# Side-chain chemistry at an antibody interface with an Ancylostoma ankyrin repeat protein

A surface built largely from charged loops poses a chemical problem: a binder must compensate for the water it strips from polar groups, with little hydrophobic area to bury in return. This site on an ankyrin repeat protein from Ancylostoma mixed acidic and basic side chains with exposed backbone and a few aliphatic residues. The binder was an antibody Fv. All structures and binding outcomes described here came from computation rather than experiment.

Target sequence: MVDQQDNNQETPMHLVCHNGYMEAVSLLHEFGARLDILDEEERVSLHRAASEGQTAVVRQLVKWDKRLMVHKDEHGNTPLHLAAEYGKGLCYE

Starting Fv: VH: EVQLVQSGAEVKKPGASVKVSCKASGFDITKYLIHWVRQRPGQGLEWIGWINREKGKIMFDPKFQGKARITVDASISTAYLELSRLRSDDTAVYYCSRLRGSYWGQGTLVTVSS VL: AVVMTQTPLSLPVTLGQPASISCKSSQSPVSDDDVGVPNWFQQRPGQSPKRLIYLTSSRISGVPDRFSGSGSGTDFTLKISRVEAEDLGVYYCWQDFDGIYTFGQGTKLEIK

Predicted starting complex, target first:
């Protein structure tokens, strides 16, 4: 239930990390939500937070499981790579 | 449905070259790493290299640098592995793969014998 | 060049008994020695390889919990708590090191 995947293999944790809902992230973690489940593109929840520039979520996930920082998705991207791309897109707006 | 379909078996003499194709369907071949891996008779998997067509980047295991060439023709959704200066110990099944996602082509046997 | 070394290369087993496969890398894949993140493939006879374990110990969805991964630094282990007939085949550890992918030699799990 807490880690139930949808049709894109996304868990509730993927979604709340993507949207930056820090209280929900903490609550799901308290109930045993895994941080390492892979969605359809081989992304962990940290990728989803990083791709949307959710800095507070990124910091918290890394504190809980530092292994996630080195995981590469199907495209070869780490979460840090996605965070850098997000920052580049925002720097010029 | 993700599929990788490879060209048929090849028989070559030492010193020749071979070009193996890998046609992708069900995904955009340019947006994913396409890996080439071989398995020699009675041996394990050996990684050859990957191509990221979108970013224009190619990576090889050092022992295949200068021997292998990897390209993508985006117009026909097809990746290629070309091996030059073939030797008998290049006899193997060659696979294309979206390795992390566990999607593999069916393999192409290349036999190199005099 | 980085080398991934598996032991044993052949592992005869009795069904229902545990199995353990060792994988050692010649160097750490990251700057932090506490973070080794090997993957494990299973290749059943006549089938393509499928990933079982990633990030050292994380199971792919649908992989039975009798499979477990562990280790740190350069030393890693895949364990099967109770071998079943469907587990027979070849197991490979692997990592990427700055974009260069390295496989272990493979361990053939077969009936004693």
């Amino acid at each position: 239930m807490v880690d139930q995947q949808d049709n894109n293999q996304e868990t509730p944790m993927h979604l709340v990390c993507h949207n930056g809902y820090m209280e929900a992230v903490s609550l799901l973690h308290e109930f045993g939500a895994r941080l390492d489940i892979l969605d359809e593109e081989e992304r962990v929840s940290l990728h989803r937070a990083a791709s949307e520039g959710q800095t507070a979520v990124v910091r918290q996930l890394v504190k809980w499981d530092k292994r996630l920082m080195v995981h590469k998705d199907e495209h070869g991207n780490t979460p840090l790579h996605l965070a850098a791309e997000y920052g580049k897109g925002l720097c010029y707006e | 449905e993700v599929q990788l379909v490879q060209s048929g078996a090849e028989v070559k003499k030492p010193g020749a070259s071979v070009k193996v194709s890998c046609k992708a369907s069900g995904f955009d071949i340019t947006k994913y790493l396409i890996h080439w891996v071989r398995q020699r008779p009675g041996q394990g998997l050996e990684w050859i290299g990957w191509i990221n067509r979108e970013k224009g980047k190619i990576m090889f295991d050092p022992k295949f640098q200068g021997k292998a060439r990897i390209t993508v023709d985006a117009s026909i959704s097809t990746a290629y592995l070309e091996l030059s200066r073939l030797r008998s110990d290049d006899t193997a099944v060659y696979y294309c793969s979206r390795l992390r996602g566990s999607y593999w082509g069916q393999g192409t046997l290349v036999t190199v014998s005099s | 060049a980085v080398v991934m070394t598996q032991t044993p290369l052949s592992l005869p087993v009795t069904l229902g008994q545990p199995a353990s496969i060792s994988c050692k890398s010649s160097q750490s894949p990251v700057s932090d020695d506490d973070v080794g993140v090997p993957n494990w493939f299973q290749q059943r006879p006549g089938q393509s390889p499928k990933r079982l374990i990633y990030l050292t110990s994380s199971r792919i969805s649908g992989v039975p919990d009798r499979f477990s991964g562990s280790g740190s630094g350069t030393d890693f282990t895949l364990k099967i708590s109770r071998v079943e007939a469907e587990d027979l085949g070849v197991y490979y550890c692997w990592q990427d090191f700055d974009g260069i992918y390295t496989f272990g030699q493979g361990t053939k799990l077969e009936i004693k």

Numbering runs sequentially along each chain rather than by an antibody scheme. Binder residues carry the prefix VH or VL, and unprefixed residues belong to the target. Each variant was made from, and compared with, the best design at that point, called the parent.

## 1. VH R98Y

VH R98Y, in CDR-H3, was predicted to diminish binding greatly. The arginine had formed a salt bridge with target E74, which the tyrosine only grazed. VH L99 gained packing on E42 and E74, but the VH G101 backbone hydrogen bond to E74 and the VH K55 salt bridge to E85 disappeared. A neutral ring was probably a poor substitute for a positive charge beside E74.

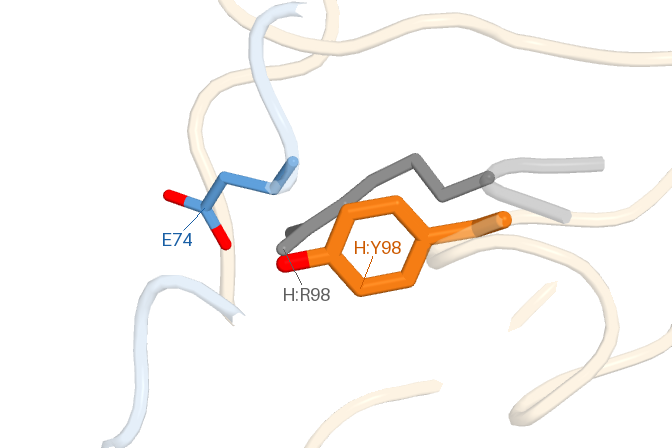
VH R98Y beside target E74, with the old side chain gray, the new one orange and the target blue. Throughout, dashed lines are the polar contacts of just the one model drawn; the text follows the consensus of the predictions, so the two can differ.

## 2. VL Y54S

The framework mutation VL Y54S gave a much poorer predicted binder. Tyrosine had hydrogen-bonded to the target D36 backbone and lain against D36 and L38, whereas serine scarcely reached L38. Although serine kept a hydroxyl, it was presumably too short to place it or to cover the same surface.

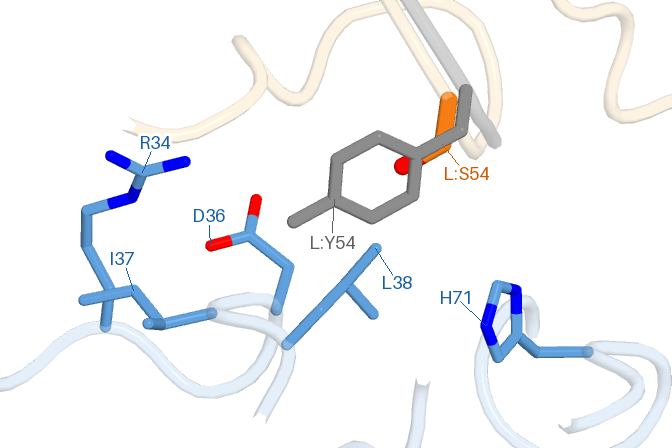
VL Y54S with target R34, D36, I37, L38 and H71.

## 3. VL S61V

VL S61V, in CDR-L2, was predicted to boost binding. A hydrogen bond to target Q5 gave way to packing against I37, while the VH K55 salt bridge to E85 was lost. Burying aliphatic surface may have been worth more than a hydrogen bond that water could also supply. This variant became the parent.

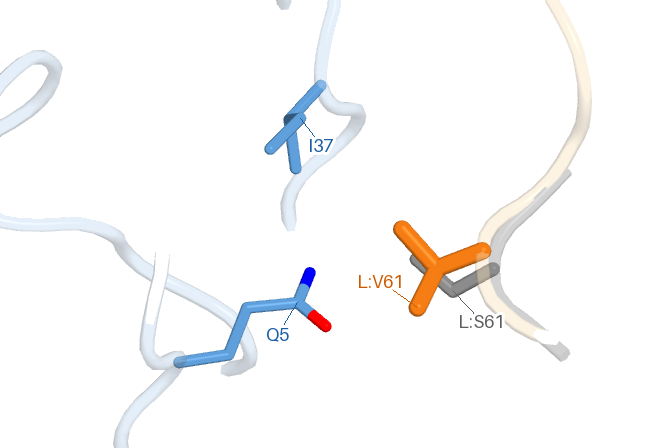
VL S61V with target Q5 and I37.

## 4. VH K31R

VH K31R, in CDR-H1, was predicted to be tolerated, leaving binding about the same. Both residues hydrogen-bonded to target H75 through their own backbone, which probably made the choice between basic side chains unimportant. The parent kept its lysine.

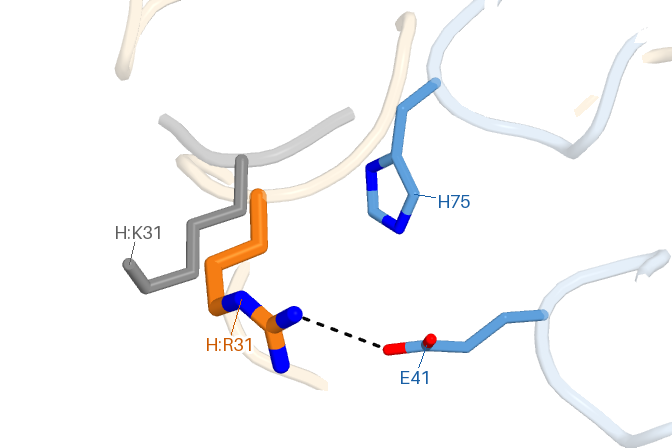
VH K31R with target E41 and H75.

## 5. VL L55Y

VL L55Y, in CDR-L2, was predicted to be severely damaging. Leucine had nestled against target R67 and H71, with a backbone hydrogen bond to R67. Tyrosine instead contacted V70 and H71 and bonded to the K72 backbone. VL Y54 gained contact with H71, but VL V37 lost V70 and VL S58 lost its bond to R67. The larger ring seemingly disturbed the fit around R67.

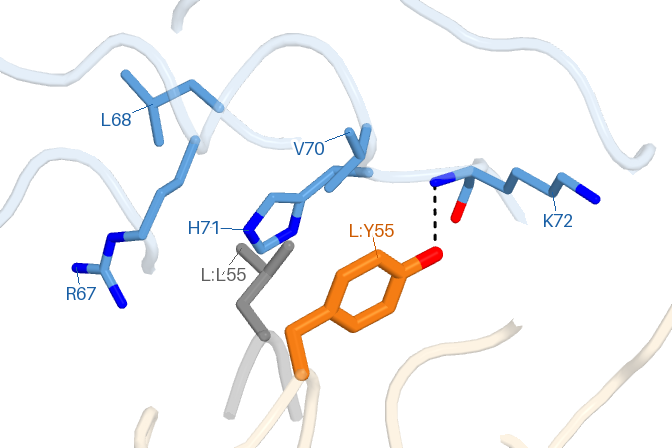
VL L55Y with target R67, L68, V70, H71 and K72.

## 6. VH L33Y

The CDR-H1 variant VH L33Y was a better predicted binder. In the parent, leucine only brushed target E74 and H75. Tyrosine rested against H75, and neighbouring VH Y32 gained a hydrogen bond to E41. The longer, flatter side chain plausibly suited the histidine better, and the mutation was carried forward.

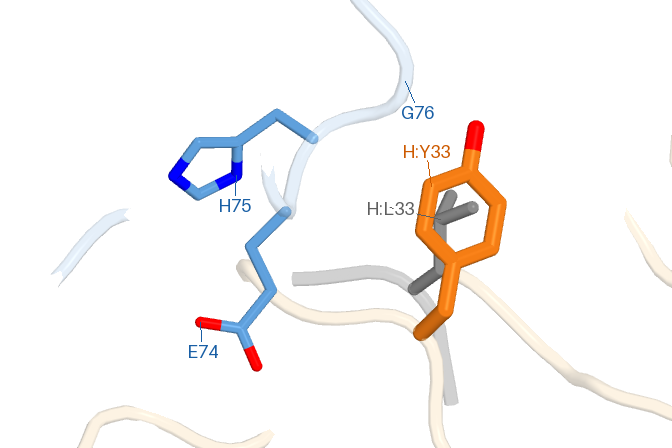
VH L33Y with target E74, H75 and G76.

## 7. VH R53T and VH R100Q

Together, VH R53T in CDR-H2 and VH R100Q in CDR-H3 were predicted to be advantageous. Neither residue at VH 53 made a persistent target contact. At VH 100, arginine had packed against target E42 and K72; glutamine kept the E42 contact and hydrogen-bonded to the K72 backbone. A neutral amide might sit more comfortably beside that lysine, but neither mutation was tested alone, so credit could not be assigned. Both entered the parent.

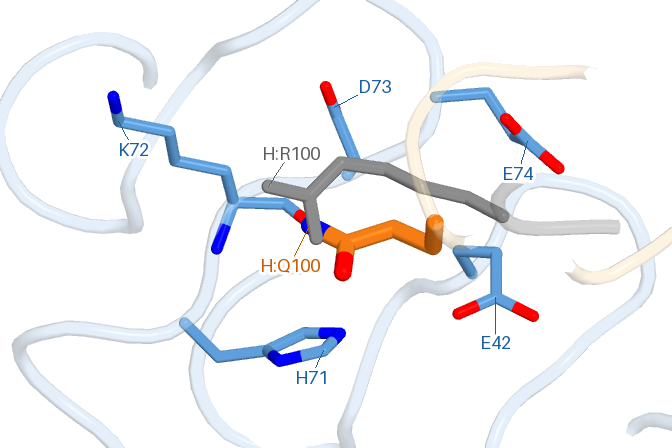
VH R100Q with target E42, H71, K72, D73 and E74.

## 8. VH Q100E and VL Y54H

Combining VH Q100E with VL Y54H was predicted to diminish binding sharply. Glutamate lost the bond to the target K72 backbone and hardly met E42. Histidine retained the D36 backbone bond and L38 contact but no longer packed against D36. Elsewhere, VH K55 gained a hydrogen bond to N77, and VH Y32 lost its bond to E41. Repulsion from E42, the smaller ring or both could have been responsible.

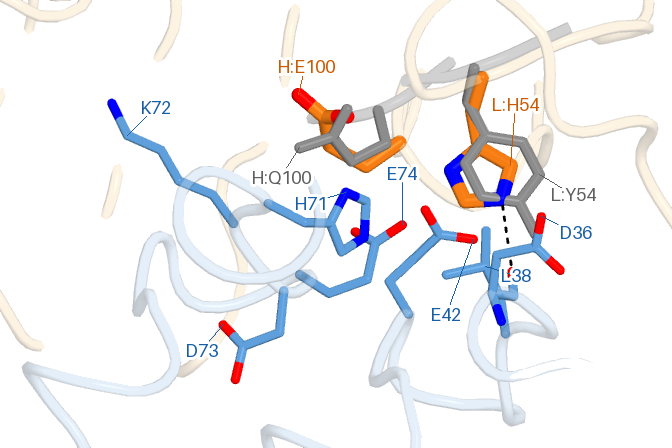
VL Y54H and VH Q100E with target residues including D36, L38, E42 and K72.

## 9. VL L55W

VL L55W produced a far poorer predicted binder. Tryptophan lay against target L68 and H71, giving up leucine's contacts with R67. VL V61 gained contact with Q5, but the hydrogen bonds from VL S57 to R67 and from VH Q100 to K72 were lost, as was VL V37 packing on V70. As with tyrosine, extra bulk appeared to unsettle the surrounding interface.

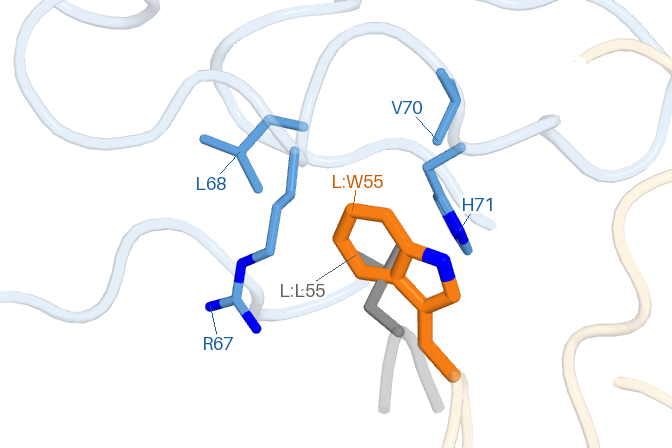
VL L55W with target R67, L68, V70 and H71.

## 10. VH K55Q and VL S58Q

The pairing of VH K55Q in CDR-H2 and VL S58Q in CDR-L2 was predicted to be highly damaging. VH Q55 bonded to the target H75 backbone, where lysine had only skimmed H75 and N77. VL Q58 kept serine's D36 contacts but hydrogen-bonded to R34 instead of R67. Meanwhile, VL R59 lost its backbone bond to R34, and VL V61 left I37. Disruption along CDR-L2 may have outweighed the new bonds, although the mutations were not separated.

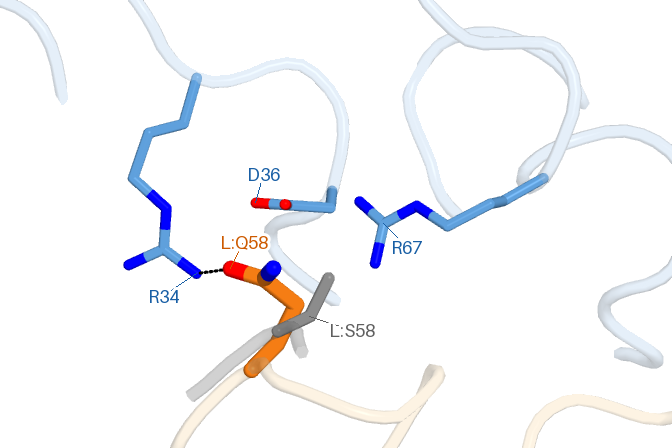
VL S58Q with target R34, D36 and R67.

## 11. VH Q100L

VH Q100L was predicted to diminish binding. Glutamine had contacted target E42 and bonded to the K72 backbone, whereas leucine found no lasting partner. VH Y32 also lost its bond to E41, although VH L99 gained packing on E74. A side chain unable to form hydrogen bonds was probably ill suited to this polar patch.

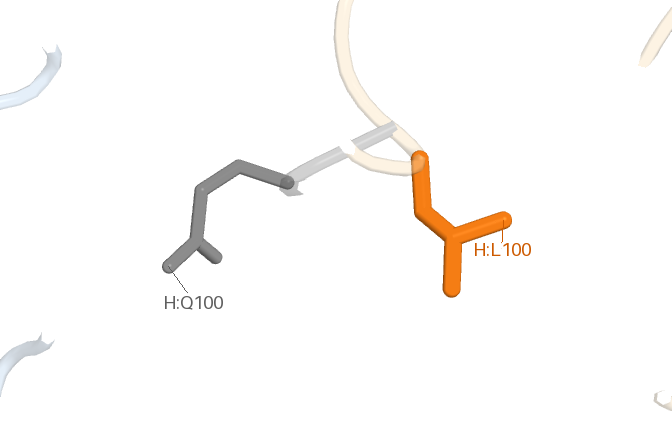
VH Q100L, with the old binder overlaid on the new pose and no target residue near enough to draw.

## 12. VL I60F

The CDR-L2 variant VL I60F was a much poorer predicted binder. Phenylalanine packed against target L38, which isoleucine had only grazed, but adjacent VL V61 lost its contact with I37. Accommodating the ring may have shifted the loop, so that a local gain came at a neighbour's expense.

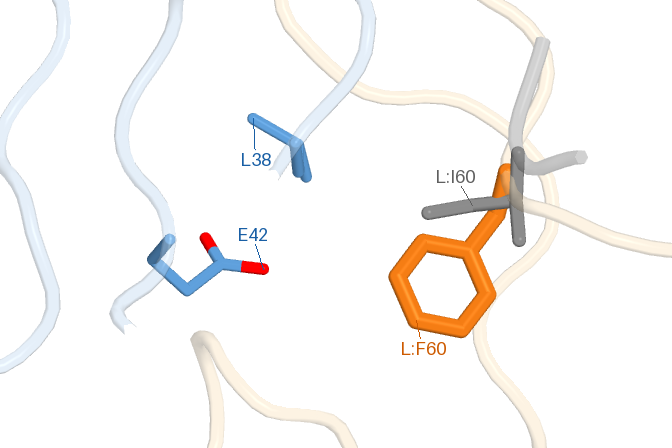
VL I60F with target L38 and E42.

## 13. VL L55F

VL L55F was predicted to be strongly damaging. Phenylalanine still touched target R67 but lacked leucine's backbone bond to it and the packing on H71. VL V37 again lost V70, and VL S58 lost its bond to R67. Because this ring was nonpolar like leucine, size and shape were the likelier problem.

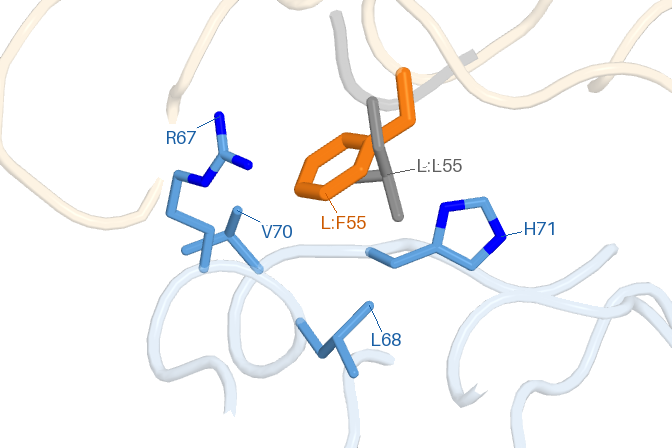
VL L55F with target R67, L68, V70 and H71.

## 14. VL L55Y

VL L55Y, now made in the parent from variant 7, was again predicted to diminish binding greatly. Tyrosine packed only against target V70, in place of leucine's contacts with R67 and H71. VL V37 parted from V70, and VL S58 lost its bond to R67. The intervening VH mutations apparently made no room for a ring here.

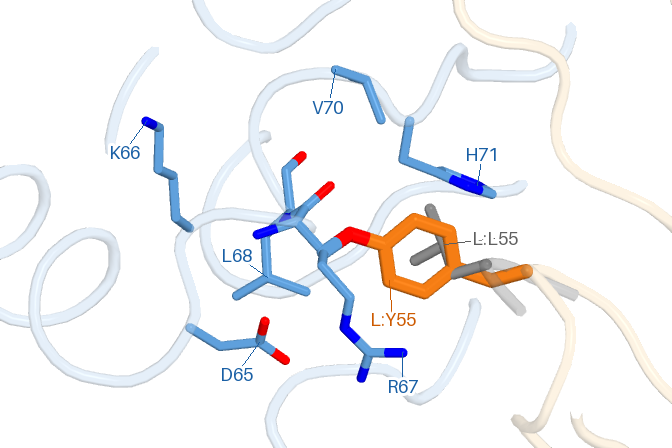
VL L55Y with target D65, K66, R67, L68, V70 and H71.

## 15. VH Y33L

The reversion VH Y33L gave a poorer predicted binder. Leucine rested on target G76 rather than H75, and the VH Y32 bond to E41 disappeared. A new VH K55 hydrogen bond to N77 and VL D96 packing on K72 did not compensate. This mirrored variant 6, suggesting that tyrosine both engaged H75 and helped position its neighbour.

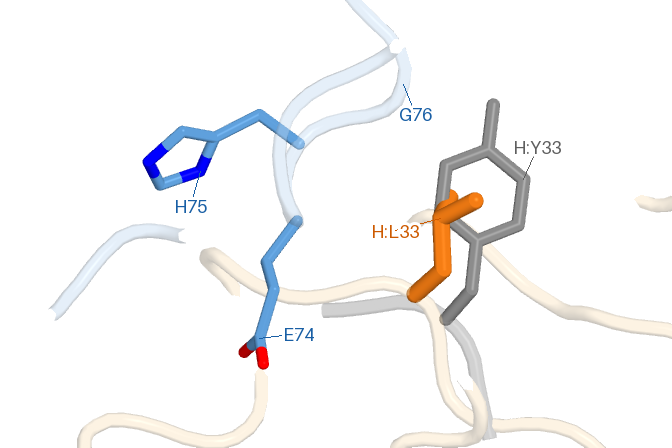
VH Y33L with target E74, H75 and G76.

## 16. VL D34Y

VL D34Y, in CDR-L1, was predicted to be damaging. Neither the parent's aspartate nor the tyrosine held a stable target contact, so the contacts did not explain the result. The aspartate had paired with target K66 in the starting design, leaving a longer-range charge effect as one possibility.

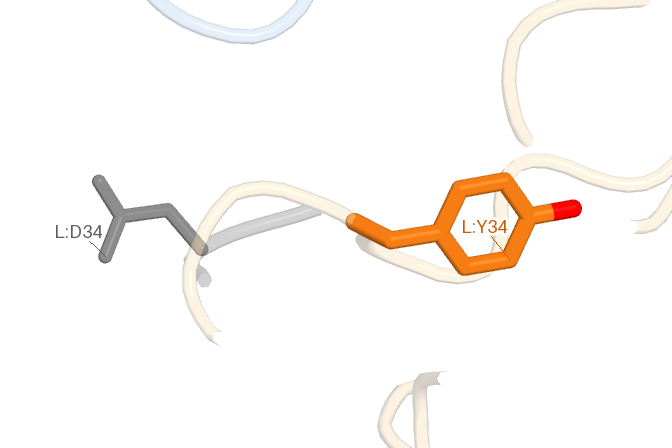
VL D34Y, with the old binder overlaid on the new pose and no target residue close enough to show.

## The resulting design and what the predictions favored

Variant 7 was the best design overall, carrying VH L33Y, VH R53T, VH R100Q and VL S61V. It was a far better predicted binder than the starting Fv, and its interface was modelled with confidence.

Final Fv: VH: EVQLVQSGAEVKKPGASVKVSCKASGFDITKYYIHWVRQRPGQGLEWIGWINTEKGKIMFDPKFQGKARITVDASISTAYLELSRLRSDDTAVYYCSRLQGSYWGQGTLVTVSS VL: AVVMTQTPLSLPVTLGQPASISCKSSQSPVSDDDVGVPNWFQQRPGQSPKRLIYLTSSRIVGVPDRFSGSGSGTDFTLKISRVEAEDLGVYYCWQDFDGIYTFGQGTKLEIK

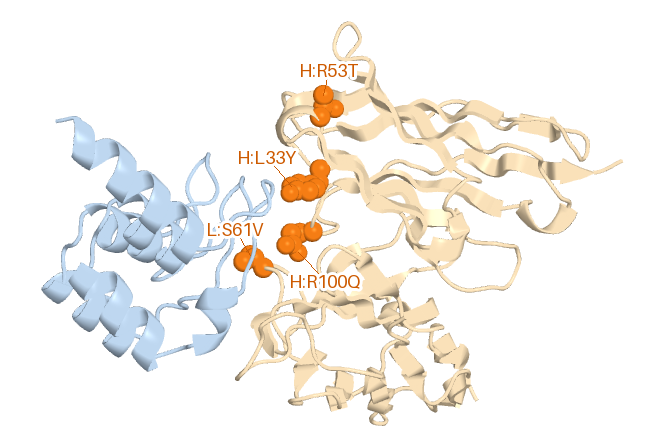
The whole final complex, with the target pale blue, the binder pale orange and side chains that differ from the start as orange spheres.

In VH, the predictions favored a positive charge at VH 98 to pair with target E74, and tyrosine at VH 33 against H75, beside the VH Y32 bond to E41. At VH 100 they favored a neutral hydrogen-bonding side chain that reached the K72 backbone, although only the comparison with leucine isolated this position. VH 31, which bonded through its backbone, accepted lysine or arginine.

In VL, they favored a full tyrosine ring at VL 54 over D36 and L38, leucine at VL 55 against R67 and H71, and a small hydrophobic residue at VL 61 against I37. Serine at VL 58, bridging D36 and R67, appeared worth keeping, on the evidence of a double mutant. Salt bridges from VL R51 to E42 and from VL D96 to K72 persisted but were not tested.

The predictions argued most consistently against aromatic residues at VL 55. They also disfavored phenylalanine at VL 60, serine at VL 54, leucine at VH 100, and tyrosine in place of the charges at VH 98 or VL 34. Across this site, a new contact was seldom predicted to pay when it displaced the existing fit of CDR-L2 around R67 and I37.